A tryptophan stands out on the target, the phycocyanobilin lyase beta subunit from Nostoc, in a mostly helical site that mixes nonpolar and charged side chains. Every structure and binding outcome here is computed rather than measured.

The target sequence is: MTNELINGVALADTPEKLVKAVQELALAKDVAAIPTLIAVFGYNNPTAAAIASTALVQLGEVAVPQLLTQIDDYNYGARAYSIRTLAAIADPRALDVLIDAAATDFAPSVRRAAAKGLGNLHWHKLEFPDNQTAPKKALETLLFISQDAEWSIRYAAIVGLQGLVNIPDLQQPIHTRLKEMLASDAEKAVRARILLAQSQ

The starting minibinder is: GADVEALKVRLRKAIPKIAPYSEELVEDPEFRKLLREGKMNPAIKRLFIEGLIDQLKEAVEEDEDGEFDDILDYSDEELYNALEKILKE

Here is the predicted structure of the unmutated complex.
Amino acid sequence: MTNELINGVALADTPEKLVKAVQELALAKDVAAIPTLIAVFGYNNPTAAAIASTALVQLGEVAVPQLLTQIDDYNYGARAYSIRTLAAIADPRALDVLIDAAATDFAPSVRRAAAKGLGNLHWHKLEFPDNQTAPKKALETLLFISQDAEWSIRYAAIVGLQGLVNIPDLQQPIHTRLKEMLASDAEKAVRARILLAQSQ
Amino acid sequence: GADVEALKVRLRKAIPKIAPYSEELVEDPEFRKLLREGKMNPAIKRLFIEGLIDQLKEAVEEDEDGEFDDILDYSDEELYNALEKILKE
């Protein structure tokens, strides 16, 4: 039963036992596991954390309320896994957390995941008028970080901007920014990604 | 051939260890999908992989251990071909 699998994670006293316990819990595909899977993010075991994250993504939107309330603001590693998991689920309830992470996280890999996540949120799940105003907030953040000194952040911003281009009100600001970036950005990878986004 | 496969193995070890930003390029799912499907614009493909080469070389040069300095001995064409295969899987 799932409670026995949850207890197996709590009782794991070696890194290898934790990985195995989390693997078994993930296979249950049970929403009762969600708080335990999130707690794994804080156990300093990257293999177990990755399995837990994949399991939470597979559970999908049902995991999002607990992911949001169980974010560990004091454990940067656990916070990073929570943000990447939320970006992968793409539920628009994560908008504000992803905006903050994309703009201000000290870890570039978290910033990149959040930026790409902002462009991939499932806006159609929001009711009017939020389905109109929420994408504009994502756009504002992506336009801001498209100016970042780090090329990989600018690259991720372009991926996010491309994800928003099919929203009619956002097309012109996106096209304008991509044109500006192509005229000024010397980084070949960034230039290639701009050209790809423009050709879609 | 066999030399390309050996270089691919070498690059797969180096990139995550010394060039984490280059790892993001290698893992770009849209570029990889278009390459596998043969739908990538050739000029865009060349520019992307040349950018990946530039970033990889900077990472190798900045690595104080020098563990992967041998990568700098390969030609740009050899690096290009190996990286294209990595992106296609």

All mutations are in the 89-residue binder, and residues numbered above 100 are the target's. Each step is compared with the reference, the best design so far.

Does binding get worse or better with Y21L/L25W/D54Q? In binder helix 2, Tyr21 rests against Pro108, Trp151 and Ser152, and Leu25 against Trp151, Tyr155 and Ala189. In helix 4, Asp54 forms a salt bridge with Lys188.

Worse, the prediction says. Leu21 keeps only Trp151, Trp25 loses Tyr155, and neutral Gln54 gives up the salt bridge. Poorer packing and the lost charge pair may both contribute.

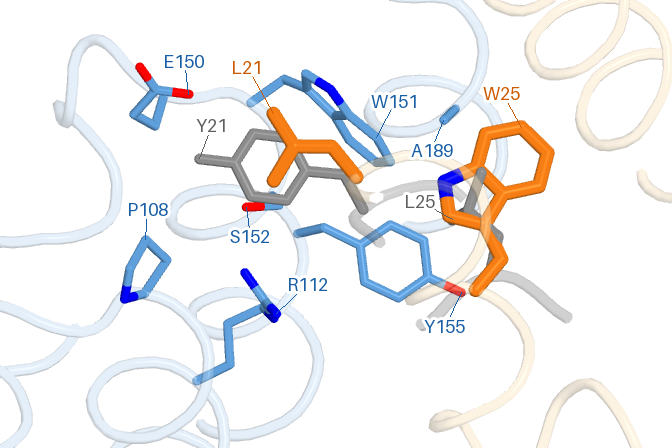
Y21L/L25W near Trp151 and Tyr155, with old side chains gray, new ones orange and target residues blue. Here and below, any dashes link polar atoms that lie close in one sampled model; only those that persist from model to model count as bonds in the text.

How does P20E/S22V/F48M affect recognition of the target? In helix 2, Pro20 grazes Arg112 and Ser22 grazes Trp151, while Phe48 in helix 4 lies against Tyr155 and Ala192.

Predicted recognition improves slightly, and this becomes the reference. Glu20 pairs with Arg112, Val22 stays marginal, and Met48 adds Ala189 and Arg193 to the old contacts. The extra charge pair could be responsible, as could the fit of a flexible methionine.

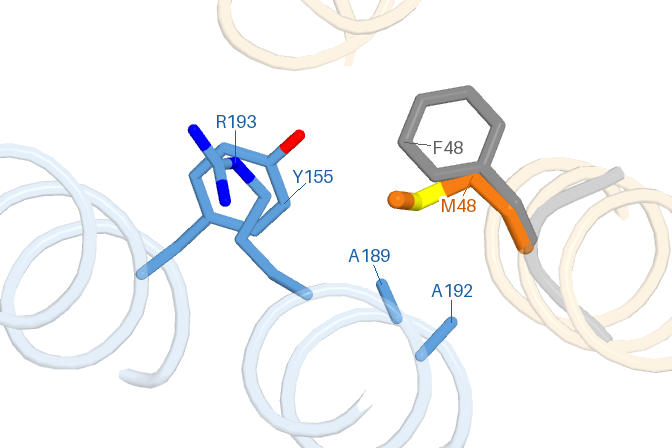
F48M beside target Tyr155, Ala189, Ala192 and Arg193.

How, does D28W/F31L/G51D change binding? The binder's loop residue Asp28 hydrogen-bonds to Tyr155 and pairs with Arg193. Phe31 in helix 3 touches Leu196, and Gly51 in helix 4 just brushes Lys188 and Ala189.

It erodes predicted binding severely. No reliable bound arrangement emerges, so there are no new contacts to interpret. Losing the aspartate's polar bonds or crowding the space beside the glycine are plausible causes.

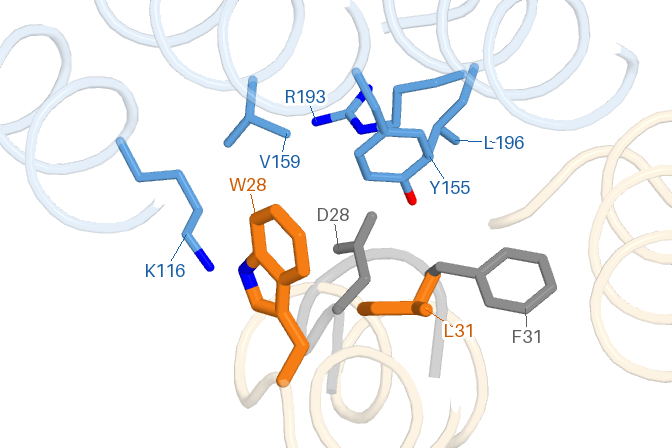
D28W/F31L with target Tyr155, Arg193 and Leu196.

Is binding enhanced by Q55K/N81K? Gln55 in helix 4 hydrogen-bonds to Trp151 and Glu187, while Asn81 in helix 6 has no lasting target contact.

No, predicted binding is essentially unaltered, and the reference stays. Lys55 still leans on Trp151 and forms a salt bridge with Glu187, while Lys81 remains free. Binder Glu24 and Glu30 each lose a salt bridge, so gains and losses may cancel.

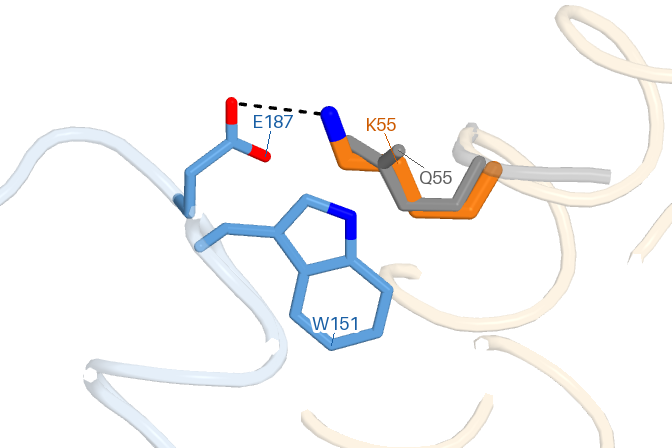
Q55K beside target Trp151 and Glu187.

If D28V/E30T/G51Q were built, would it beat the reference? Asp28 holds Tyr155 and Arg193, Glu30 in helix 3 bonds to Gln162 and Arg193, and Gly51 skims Lys188 and Ala189.

Probably not; it is predicted to fall far short. Val28 touches Val159, Thr30 hardly reaches the target, and Gln51 presses on Lys188 and Ala189. Both salt bridges to Arg193 vanish, and binder Leu25 and Leu34 lose packing, which the new contacts apparently cannot repay.

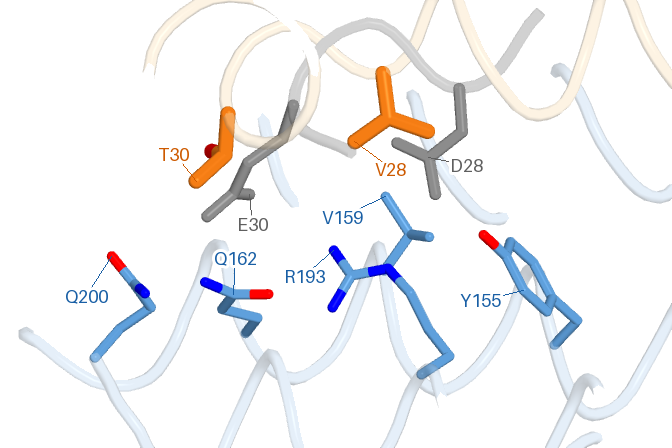
D28V/E30T with target Tyr155, Val159, Gln162 and Arg193.

Does G1M/E50S/L52F enhance binding? Neither the binder's terminal Gly1 nor Leu52 in helix 4 steadily meets the target, and Glu50 only grazes Lys188.

No, computed binding is about the same, and nothing is carried forward. Met1 stays clear, Ser50 hydrogen-bonds to Lys188, and Phe52 covers Trp151, Tyr155 and Ala189. Binder Leu25 loses those very partners, suggesting that one hydrophobic group merely replaces another.

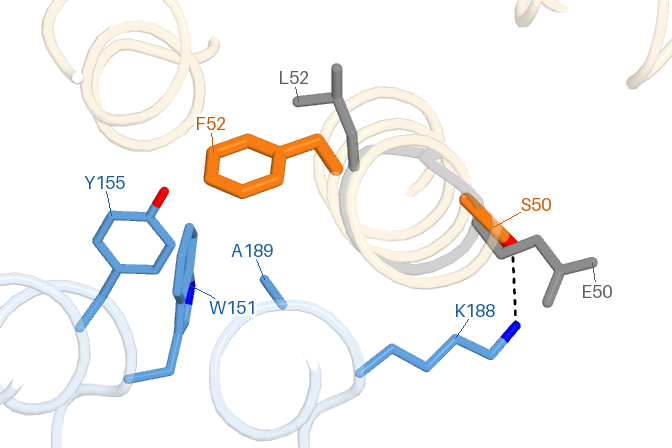
E50S/L52F near target Trp151, Tyr155, Lys188 and Ala189.

Can you tell me whether Y21Q/M40L makes binding worse or better? In the reference, Tyr21 lies on Trp151, and the loop residue Met40 brushes Leu196.

Slightly better, by prediction, making this the reference. Gln21 contacts Trp151 and Ser152 and hydrogen-bonds to Glu150, while Leu40 still only brushes Leu196. An amide may suit this polar spot, though the two mutations are not tested apart.

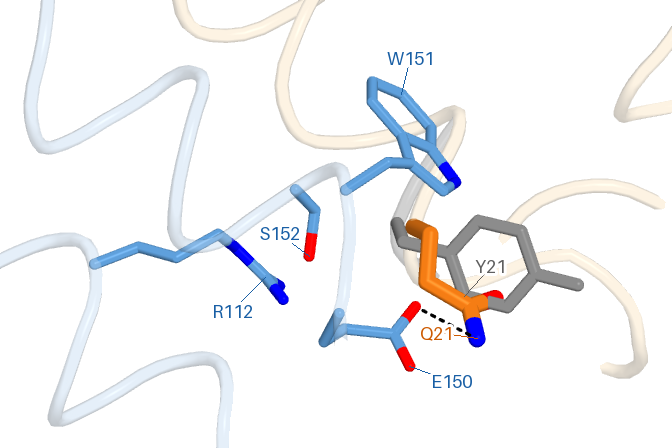
Y21Q beside target Glu150, Trp151 and Ser152.

What effect does V22W/E27S/Q55F have on recognition? Val22 skims Trp151, the backbone of Glu27 in helix 2 hydrogen-bonds to Lys116, and Gln55 bonds to Trp151 and Glu187.

Predicted recognition probably suffers. Trp22 remains marginal despite its size, and Ser27 has no stable contact. Phe55 lies against Trp151, Glu187 and Ala189, but its ring cannot replace the glutamine's hydrogen bonds. That may be costly, as may binder Glu20 losing its bridge to Arg112, although Glu24 gains one to the target's Arg84.

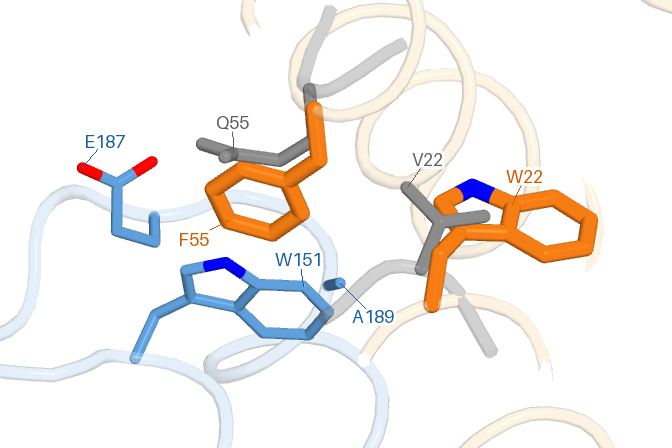
V22W/Q55F near target Trp151, Glu187 and Ala189.

Briefly, how does Q21Y/E27L/M48F change binding? Gln21 meets Glu150, Trp151 and Ser152, the Glu27 backbone holds Lys116, and Met48 spans Tyr155, Ala189, Ala192 and Arg193.

It leaves modelled binding much as it is, and the reference stands. Tyr21 spreads over the glutamine's partners plus Arg112, Leu27 disengages, and Phe48 keeps Tyr155 and Ala192. New contacts from binder Glu30 and Phe31 may offset the losses. Both starting aromatics return without evident cost, so any preference at these positions seems mild.

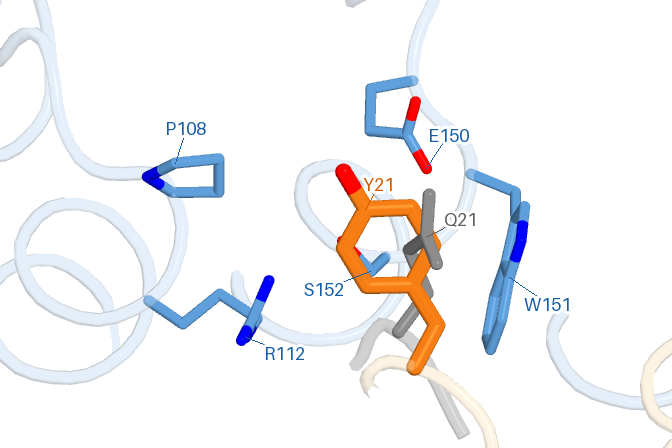
Q21Y with target Arg112, Glu150, Trp151 and Ser152.

Is binding enhanced by R10K/L25I/K33R? Arg10 in helix 1 and Lys33 in helix 3 make no persistent target contact, and in this reference Leu25 rests only on Tyr155.

Yes, predicted binding is enhanced, and all three mutations enter the reference. Ile25 reaches Trp151, Tyr155 and Ala189, and binder Glu30 and Leu40 settle onto Leu196, though Gln21 loses its hydrogen bond. Lys10 and Arg33 stay off the interface, so the fit of the beta-branched isoleucine is a plausible explanation, but the step does not isolate it.

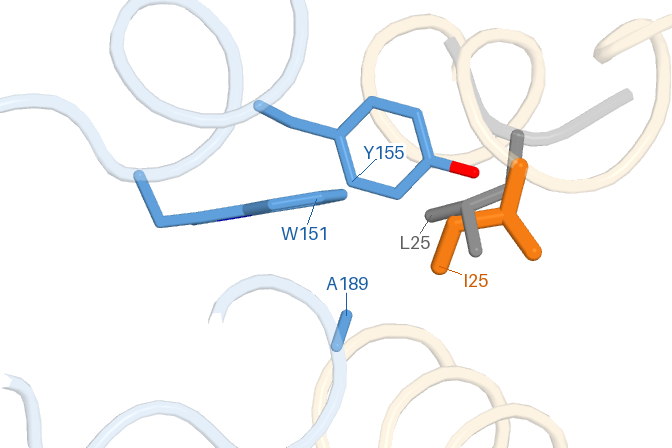
L25I beside target Trp151, Tyr155 and Ala189.

Would E30L/Q55K, once built, outdo the reference? Glu30 bonds to Gln162 and Arg193 and touches Leu196, while Gln55 bonds to Trp151 and Glu187.

Probably not; they are predicted to be even, so the reference stays. Leu30 rests on Leu196 and Gln200, and Lys55 again pairs with Glu187. Binder Phe31, Leu34 and Leu40 lose their packing against Leu196, so the new leucine may simply take over their role.

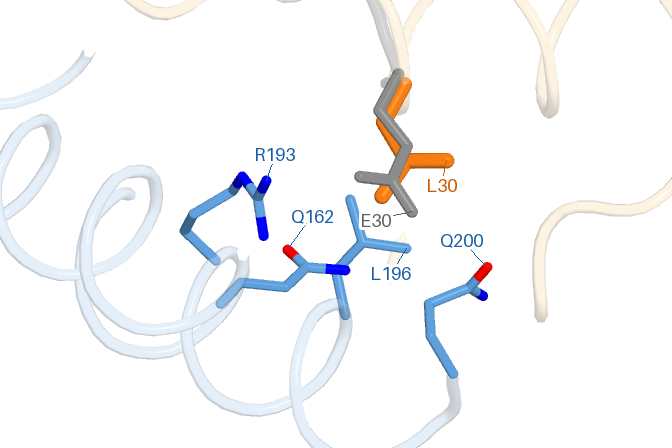
E30L with target Gln162, Arg193, Leu196 and Gln200.

Does E24Y/M48E enhance binding? Glu24 in helix 2 forms salt bridges with Arg112 and Lys116, and Met48 covers the patch around Tyr155 and Ala192.

No, it reduces predicted binding. Tyr24 contacts Arg112, Tyr155 and Ala156 but has no charge to pair. Glu48 hydrogen-bonds to Tyr155, yet loses Ala189 and Arg193 and puts a carboxylate against nonpolar Ala192. Either the missing bridges or the cost of burying a charge could explain the decline.

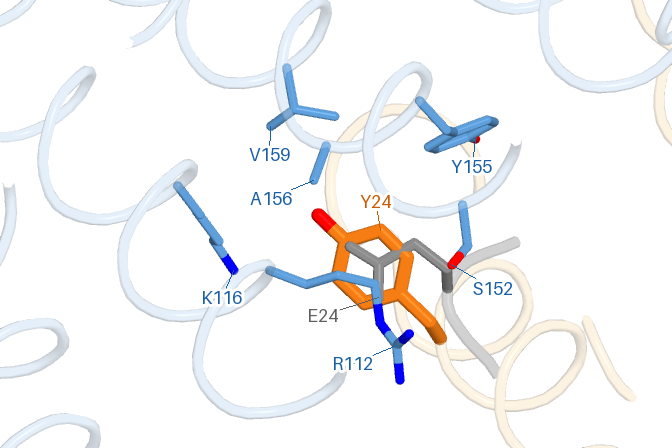
E24Y near target Arg112, Lys116, Tyr155 and Ala156.

Is binding worse or better with E24D/E30L? Glu24 pairs with Arg112 and Lys116, and Glu30 engages Gln162, Arg193 and Leu196.

Most likely neither, according to the prediction, and the reference is kept. The shorter Asp24 preserves both salt bridges, although binder Glu20 loses its own, and Leu30 again finds Leu196 and Gln200. Charge seems to matter more than length at position 24.

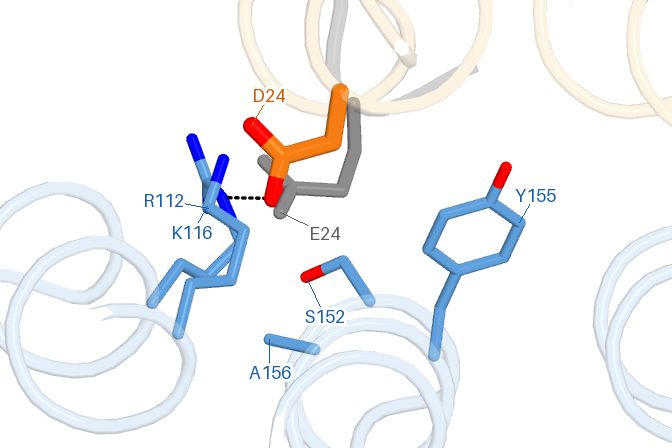
E24D beside target Arg112, Lys116 and Tyr155.

Could you help me understand what D28F/E30L does to recognition? Asp28 and Glu30 both pair with Arg193, and they hydrogen-bond to Tyr155 and Gln162 respectively.

Predicted recognition suffers. Phe28 finds no stable partner, Leu30 only grazes Arg193 and Leu196, and the binder shifts on the target. Since E30L is tolerated in two other combinations, suspicion falls on losing Asp28, perhaps because neither acid now remains for Arg193.

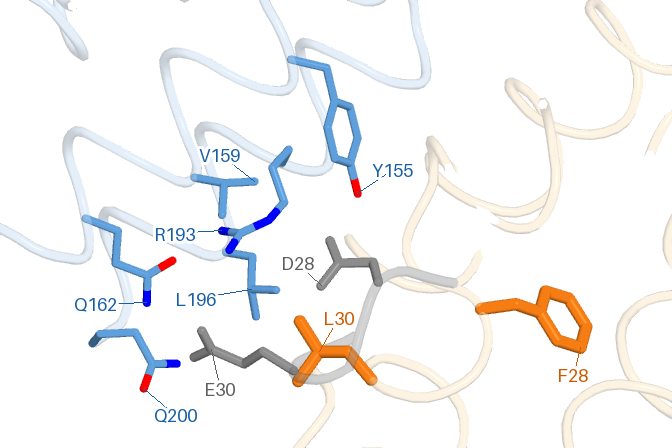
D28F/E30L with target Tyr155, Gln162, Arg193 and Leu196.

Which design comes out best? It is the reference carrying R10K/P20E/Y21Q/S22V/L25I/K33R/M40L/F48M, which has a confidently modelled interface and is predicted to bind far better than the start.

Its sequence is: GADVEALKVKLRKAIPKIAEQVEEIVEDPEFRRLLREGKLNPAIKRLMIEGLIDQLKEAVEEDEDGEFDDILDYSDEELYNALEKILKE

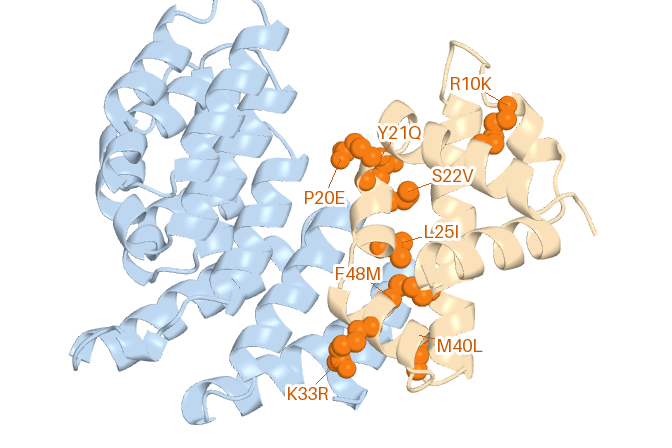
The final complex, with the target pale blue, the binder pale orange and side chains that differ from the start as orange spheres.

What does this target want from a binder? The predictions favor a hydrophobic center, with Ile25 against Trp151, Tyr155 and Ala189, and methionine or phenylalanine at position 48. Binder Phe31, Leu34, Leu40 and Ile44 gather around Leu196, and Leu47 lies on Ala192.

They also favor acids facing the target's basic residues: glutamate or aspartate at 24 for Arg112 and Lys116, Asp28 for Arg193 and neighboring Tyr155, and, less certainly, Glu20 for Arg112 and Asp54 for Lys188. Position 55 accepts glutamine or lysine beside Glu187, 21 takes glutamine or tyrosine, and 30 tolerates leucine while Asp28 remains.

Judging from combined mutations, the predictions argue against hydrophobic replacements for Asp28, larger residues at Gly51, an acid at 48, and aromatic rings at 24, 25 and probably 55.